The target is a GNAT-family acetyltransferase domain-containing protein from Eubacterium, possibly just one domain of it. The site spans several helices and loops, with acidic residues in one part, basic residues in another, and nonpolar side chains among them.

Target sequence: MIKTIKSVDDIVSLWSEAFGDSREDIVFFIENIKNASCFAYYENNKAVSMLYLVDCVLDGKHSHYIYAACTTEKCRKKGYMSALIKHCVAEFDEVCLIPANEKLIEYYKRQNLTFEYSVDKLKFDECRELIDEYLYAGCSLEIPIVLSNKGE

The starting design, a 90-residue minibinder: MRVFTAEERRELRERLQSFRQRNRIRPRGELRELYQALNGVPGSGVAVDDIEDDSDEEINAKIRALAEELKDENPELRQFLIDAGLIEAN

Here is the predicted structure of the unmutated complex.
């Protein structure tokens, strides 16, 4: 079941497992992010996959950035993240993200995020130090790109 | 050098997390990449629904390359990498 998550403990658990951040740093993000919602897939009353959807502007149009997307290790390869992304596309019209590598580019394009933008087209109405910290987390691309489900 | 299994990488992730917390080190740059490589996922934790996993050999090569880049950042990190078997003591 997909729903908004409000449990700080559930968010910290999923985020820290995936990215290694401390509880202190994750709570700082949670407390300071202004225009975002966290969605999670629940299985047996446990949050097994989550993402933050952060308001942004992409190429002059309102969009929603998929941020801190992660799935607990034992639940990977079961379609939970794909279901979360499809839910966000259906509910929010336009979503985008910066993929970490070429395998993820192909994965997200299969999720219909097929339109590419230069990263300088992406703007947030959040503190830049807060958002910039995690935008490129683990990105190994020489020239990062933004993928979106909407183009012109 | 030996190739770590997924279970061994999980143990190393926990040890790295404890080391970072004890030393108040934030996961930035190559240290964050090292944690993510030990996790076996390419950055977002999202998997792999339609993506083949890297082999243990491919992951191990990336882990060792990152450890070699990190080894001179401070003495405590260098010792952690030696103790974990990620670099040689010389």
């Amino acid at each position: 079941m997909i729903k908004t998550i409000k449990s700080v403990d559930d968010i910290v658990s999923l985020w820290s497992e995936a990215f290694g951040d401390s509880r202190e740093d994750i709570v700082f993000f949670i407390e300071n992010i202004k225009n975002a919602s966290c969605f999670a897939y629940y299985e047996n009353n446990k949050a097994v996959s989550m993402l933050y959807l952060v308001d942004c502007v992409l190429d002059g149009k309102h969009s929603h950035y998929i941020y801190a997307a992660c799935t607990t290790e034992k639940c990977r390869k079961k379609g939970y993240m794909s279901a979360l992304i499809k839910h966000c596309v259906a509910e929010f019209d336009e979503v985008c993200l910066i993929p970490a590598n070429e395998k993820l580019i192909e994965y997200y394009k299969r999720q219909n995020l097929t339109f590419e933008y230069s990263v300088d087209k992406l703007k947030f109405d959040e503190c830049r130090e807060l958002i910039d910290e995690y935008l490129y987390a683990g990105c190994s691309l020489e020239i990062p790109i933004v993928l979106s489900n909407k183009g012109e | 050098m030996r190739v770590f299994t997924a279970e061994e990488r999980r143990e190393l992730r926990e040890r790295l997390q404890s080391f970072r917390q004890r030393n108040r080190i934030r996961p930035r740059g190559e240290l964050r990449e090292l944690y993510q490589a030990l996790n076996g996922v390419p950055g977002s934790g999202v998997a792999v629904d339609d993506i083949e996993d890297d082999s243990d050999e491919e992951i191990n090569a990336k882990i060792r390359a990152l450890a070699e880049e990190l080894k001179d950042e401070n003495p405590e990190l260098r010792q952690f990498l030696i103790d974990a078997g990620l670099i040689e003591a010389n």

Every structure and outcome here is a model's prediction, and none comes from an experiment. Each step makes substitutions in the binder and is compared with the parent sequence, meaning the best design so far.

Q: Is P27K/R28A/N39K harmful or helpful?

A: Very harmful, the prediction says. In the parent's loop, Pro27 rests on target Asp21 and Arg28 forms a salt bridge with target Glu133, while Asn39 in helix 2 hydrogen-bonds to the backbone of target Glu17 and Ala18. Alanine cannot keep that bridge, and lysine is a poor copy of a short amide. The variant has no reliable placement, so which change matters most is unknown.

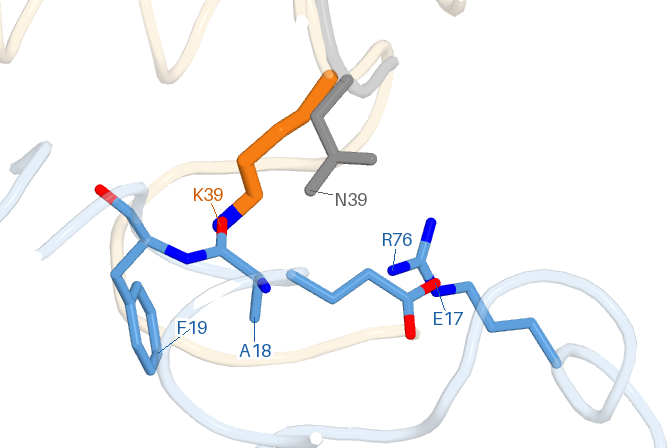
N39K laid onto the parent's pose, with the old side chain gray, the new one orange, and target Glu17, Ala18, Phe19 and Arg76 blue. Only one of the repeated predictions is pictured each time, with dashes for its possible hydrogen bonds; only those that persist from model to model count as bonds in the text.

Q: Does P27R/G45Q/D54E sacrifice binding strength?

A: Yes, a great deal of predicted strength is sacrificed, and the model cannot dock the variant with confidence. All three positions lie in loops. Gly45 grazes target Phe19 and Ala69, where glutamine may not fit. Pro27 is replaced again, and glutamate lengthens the side chain that pairs with target Lys103.

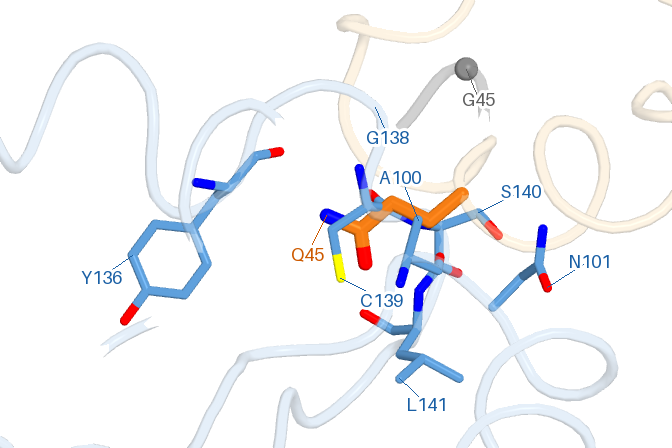
G45Q laid onto the parent's pose, with target Ala100, Asn101, Tyr136 and Gly138.

Q: Would Q17Y/P27F/R28N bind the target better or worse than the parent sequence?

A: Worse, as modelled, with no trustworthy pose. Gln17 in helix 1 only brushes the target, so the loop is the likelier cause: phenylalanine lacks proline's backbone constraint, and asparagine has no charge to offer target Glu133.

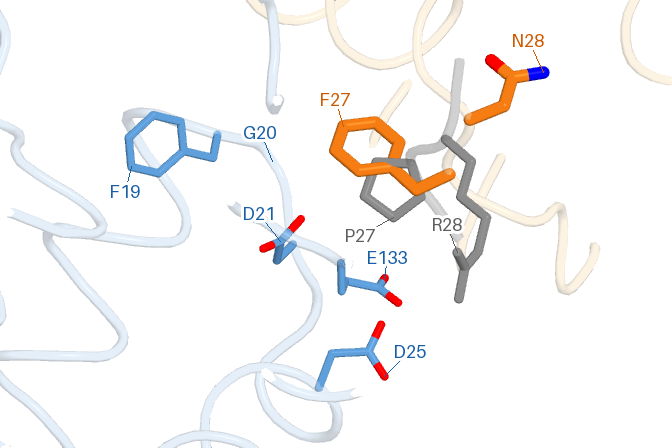
P27F/R28N laid onto the parent's pose, with target Gly20, Asp21, Asp25 and Glu133.

Q: Is R10E/Q36M/L77F positive, negative or null for affinity?

A: Null, most likely, going by the prediction. In helix 1, the salt bridge from Arg10 to target Glu73 gives way to two neighboring negative charges, which suggests the bridge is dispensable. Met36 in helix 2 lies against target Phe19 as glutamine does, and binder position 77 in helix 4 makes no lasting contact. Binder Arg32 gains a hydrogen bond to target Tyr134. The parent sequence stays.

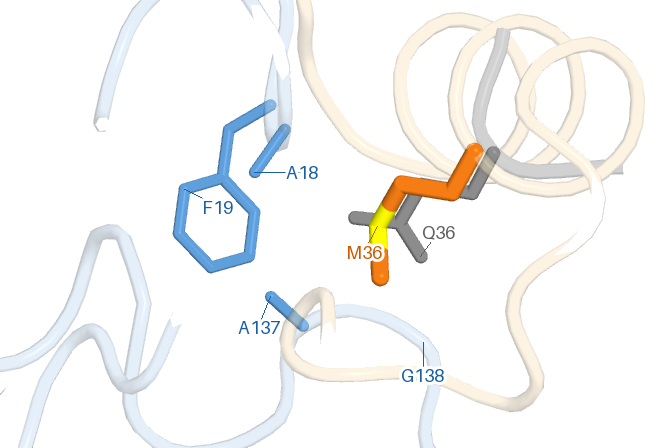
Q36M with target Ala18, Phe19, Ala137 and Gly138.

Q: Is Y35R/P42S/D49L harmful or helpful?

A: Very harmful, apparently, and no dependable complex is predicted. Tyr35 in helix 2 normally covers target Phe19 and Gly20 and hydrogen-bonds to the backbone of target Ser16 and Glu17. In the following loop, Pro42 touches target Leu104, and Asp49 bonds to the backbone of target Lys77, Lys78 and Gly79. A carboxylate suits such a run of backbone NH groups, whereas leucine's side chain accepts no hydrogen bonds.

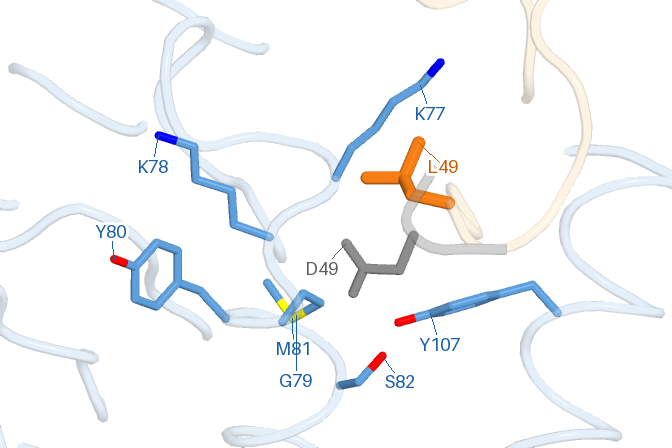
D49L laid onto the parent's pose, with target Lys77, Lys78, Gly79 and Ser82.

Q: Does R20M/S44G/A47S sacrifice binding strength?

A: No, predicted strength improves greatly. In helix 1, Met20 lies against target Gly20, replacing arginine's hydrogen bond there. In the loop, Gly44 stays in light contact, and position 47 moves from target Arg76 to Thr71. Binder Gln17 gains a bond to the backbone of target Ser16, and binder Arg32 now touches target Phe19 and bonds to its backbone. The binder may simply seat better, though no single substitution can be credited. All three enter the parent sequence.

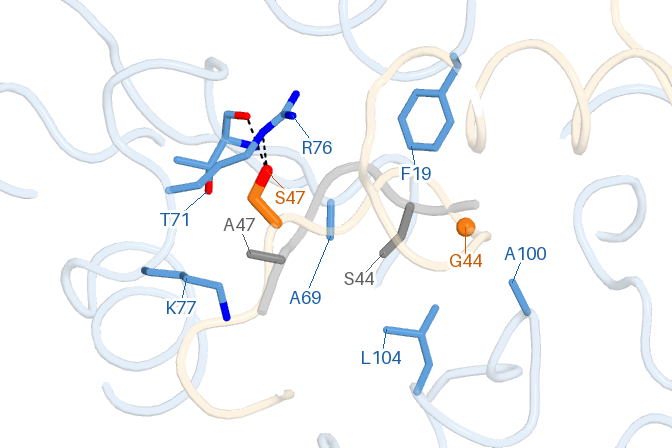
A47S/S44G with target Phe19, Ala69, Thr71 and Arg76.

Q: Would Q17R/Y35R/V46D bind better or worse than the parent sequence?

A: Far worse, by prediction, and its placement is uncertain. Both Gln17 and Tyr35, which bond to the backbone of target Ser16, are replaced. Loop residue Val46 sits against target Ala69 and Leu104, a nonpolar patch where burying aspartate would probably be costly.

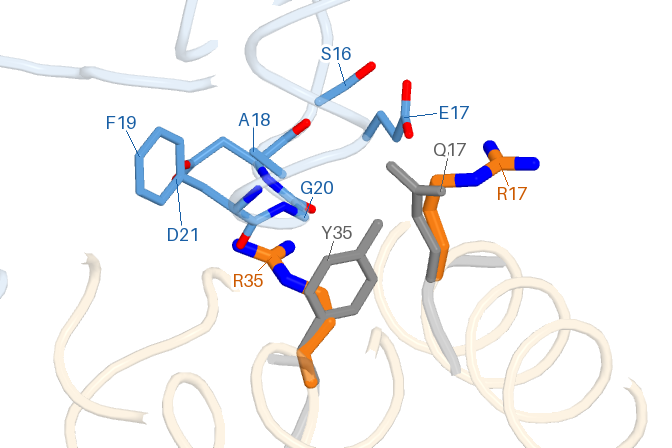
Y35R/Q17R laid onto the parent's pose, with target Ser16 through Asp21.

Q: How does Q17N/G43Q/I51E rate for affinity: positive, negative or null?

A: Strongly negative, as computed. Loop residue Ile51 leans on target Lys103 and Tyr107, but glutamate finds no stable partner despite the basic surroundings, suggesting this spot rewards nonpolar packing. The shorter Asn17 loses the bond to target Ser16, and loop position 43 remains marginal. Binder Val46 also comes off target Leu104.

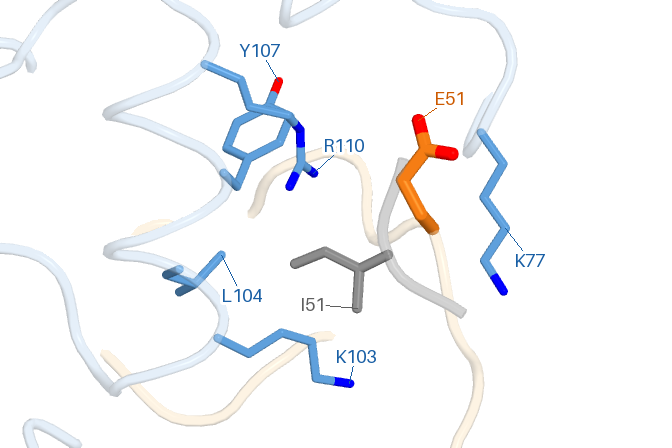
I51E with target Lys77, Lys103, Tyr107 and Arg110.

Q: Is M1S/V41M/E76A harmful or helpful?

A: Helpful, according to the model. Loop residue Met41 keeps valine's contact with target Arg76 and also reaches target Ala18, as a longer, flexible side chain can. Binder positions 1, at the chain's start, and 76, in helix 4, have no persistent contact before or after. Met41 is thus a plausible cause, though it is not tested alone. All three join the parent sequence.

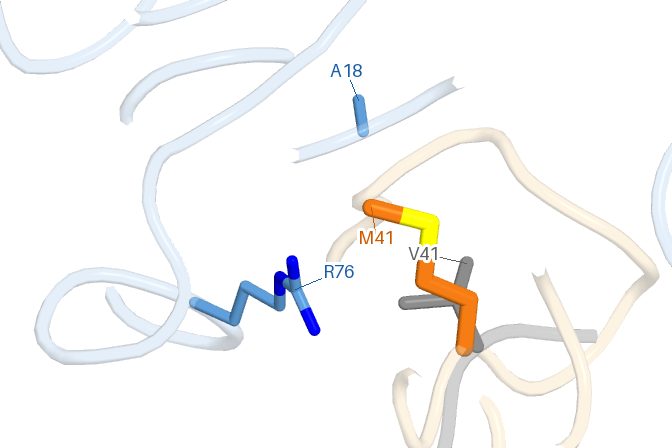
V41M with target Ala18 and Arg76.

Q: Does Q36Y/D49I/D53W sacrifice binding strength?

A: Yes, predicted strength is sacrificed. The binder shifts, with Tyr36 against target Phe19 and Gly138, and Ile49 against target Leu104. This added packing apparently fails to repay the loss of Asp49's hydrogen bonds to the target backbone and the salt bridge from loop residue Asp53 to target Lys77.

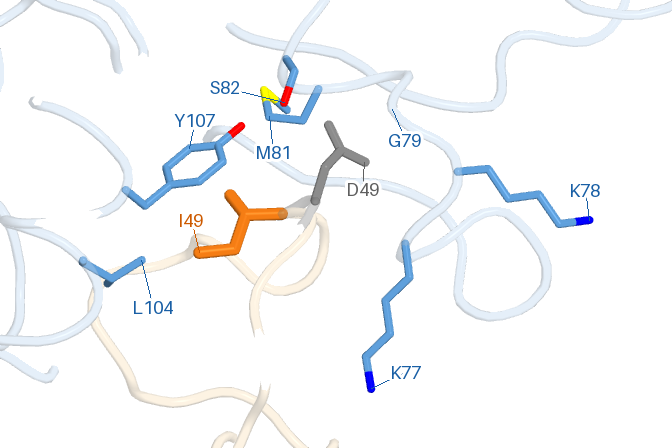
D49I with target Lys77, Lys78, Gly79 and Leu104.

Q: Would R13L/R26F/I51Q bind better or worse than the parent sequence?

A: Much worse is the expectation. Loop residue Phe26 touches more of the target than arginine does, but that surface is largely acidic, and the salt bridge to target Asp25 is gone. Gln51 trades target Tyr107 for Arg110, while binder Asp50 loses its backbone bond to that arginine. Position 13 in helix 1 has little contact to lose.

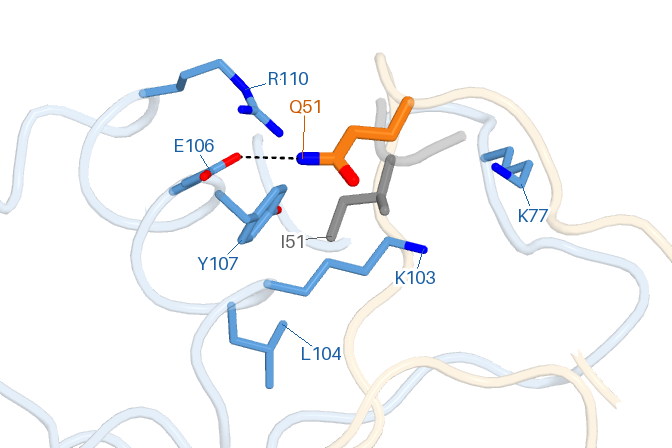
I51Q with target Lys103, Tyr107 and Arg110.

Q: Is R13M/M20V/I51H positive, negative or null for affinity?

A: Strongly negative, in the prediction. His51 only skims the target, giving up isoleucine's fit against target Lys103 and Tyr107. Positions 13 and 20 make little contact either way, but binder Gln17 and Arg32 lose their bonds to the target backbone. New contacts from binder Arg26 and Glu33 seem not to compensate.

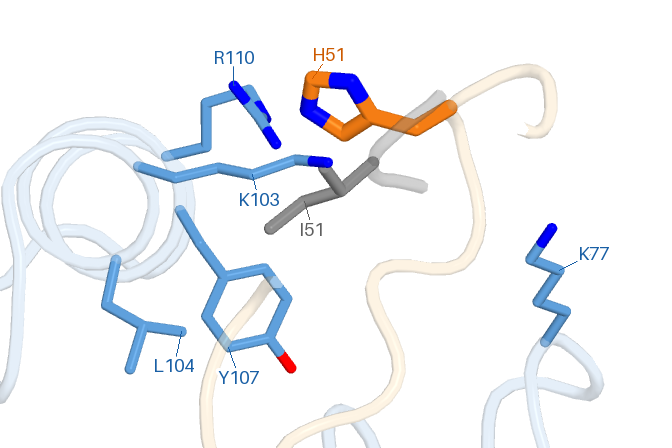
I51H with target Lys77, Lys103, Tyr107 and Arg110.

Q: Is R13K/Y35S/Q36I harmful or helpful?

A: Very harmful, as modelled. Tyr35 spreads across target Glu17 through Gly20 while hydrogen-bonding to the backbone. Serine keeps a hydroxyl but appears too short for either job. Ile36 adds contact with target Phe19 and Ala137 without rescuing the design, and Lys13 stays peripheral.

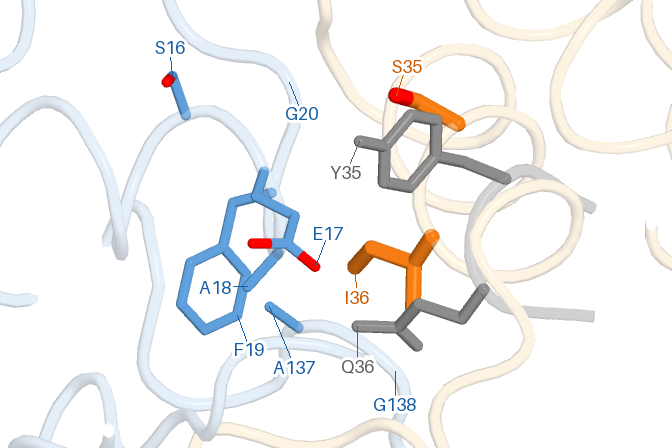
Y35S/Q36I with target Ser16 through Gly20, Ala137 and Gly138.

Q: Does R28N/Y35V/D49V sacrifice binding strength?

A: Yes, computed strength falls sharply. Asn28 loses arginine's salt bridges to target Asp21 and Glu133, Val35 hardly reaches the surface that tyrosine covers, and Val49 lets go of target Lys77 through Gly79. The binder shifts, plausibly because three separate attachments weaken together.

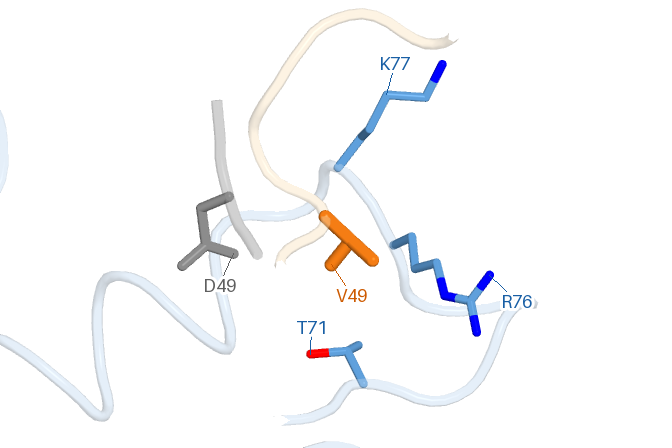
D49V, with the parent laid onto the variant's pose, beside target Thr71, Arg76 and Lys77.

Q: Would P27L/M41I/S47D bind better or worse than the parent sequence?

A: Worse, the model predicts. Leu27 keeps proline's contacts, and Asp47 gains contact with target Arg76 and a bond to the backbone of target Lys77. However, Ile41 no longer reaches target Ala18, binder Arg28 loses its bridge to target Asp21, and binder Arg32 its bond to target Phe19. The losses presumably outweigh the gains.

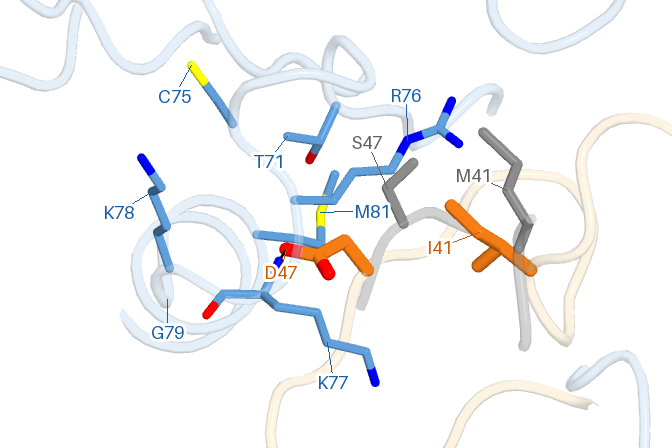
S47D/M41I with target Thr71, Arg76, Lys77 and Met81.

Q: How does R10L/R13E/V48A rate for affinity: positive, negative or null?

A: Negative, as predicted. Leu10 drops the bridge to target Glu73, but that loss is tolerated in the step containing R10E. Glu13 brings a like charge near target Glu17, though only glancingly, and loop position 48 is marginal either way. The contacts do not clearly explain this result.

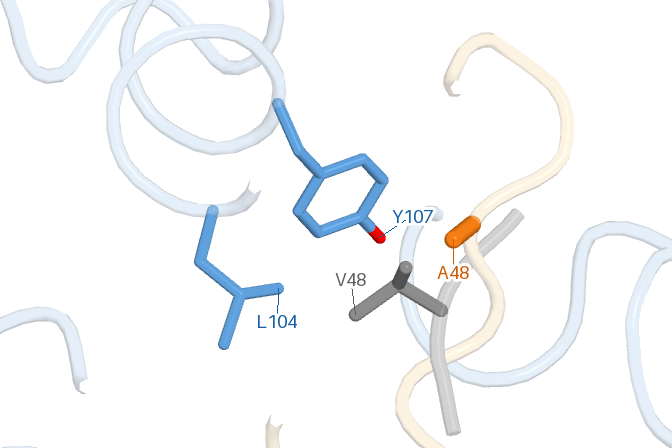
V48A with target Leu104 and Tyr107.

Q: Is Q17D/E33Q/I51M harmful or helpful?

A: Harmful, by the model's estimate. Asp17 loses the bond to target Ser16, while Gln33 in helix 2 touches target Ser140 as glutamate does. Met51 keeps target Lys103 and bonds through its backbone to target Lys77, but leaves target Tyr107, so shape may matter here as well as nonpolar character.

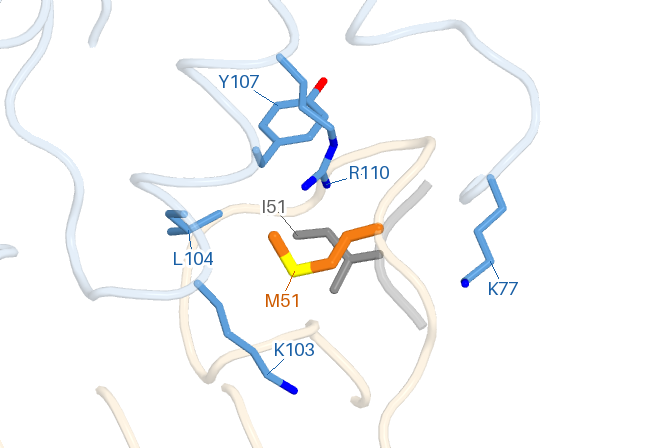
I51M with target Lys77, Lys103 and Tyr107.

The best design carries R20M/S44G/A47S and M1S/V41M/E76A. It is predicted to bind far better than the start, with a confidently modelled interface.

Final sequence: SRVFTAEERRELRERLQSFMQRNRIRPRGELRELYQALNGMPGGGVSVDDIEDDSDEEINAKIRALAEELKDENPALRQFLIDAGLIEAN

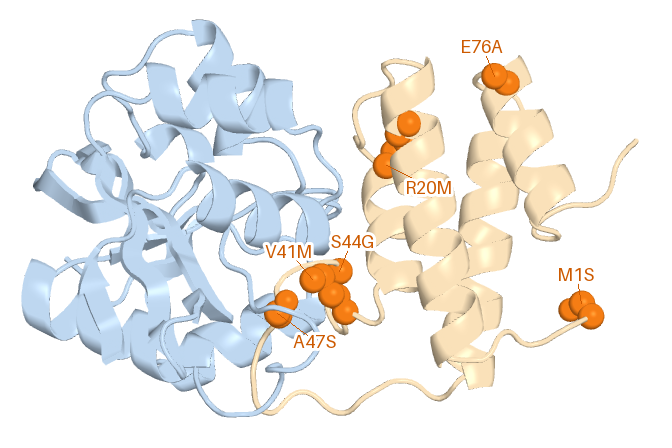
The final complex, with the target pale blue, the binder pale orange, and side chains that differ from the start as orange spheres.

What, then, does this target want? Since the substitutions come in groups, each preference is an inference. The predictions favor tyrosine at binder position 35, covering the surface around target Phe19 and bonding to the nearby backbone, supported by Gln17, Arg32 and Asn39. They favor arginines at 26 and 28, flanking Pro27, to meet target Asp21, Asp25 and Glu133. On the basic side, they favor aspartate at 49 for the backbone of target Lys78 and Gly79, and at 53 and 54 for target Lys77 and Lys103.

For nonpolar contact, they favor Val46 against target Ala69 and Leu104, Ile51 against target Lys103 and Tyr107, and the reach of Met41, along with Met20, Gly44 and Ser47 as a set. They disfavor small or charged replacements for Tyr35, nonpolar ones for Asp49, polar ones for Val46 or Ile51, and removal of the loop arginines. Extra contact elsewhere is not predicted to make up for those losses.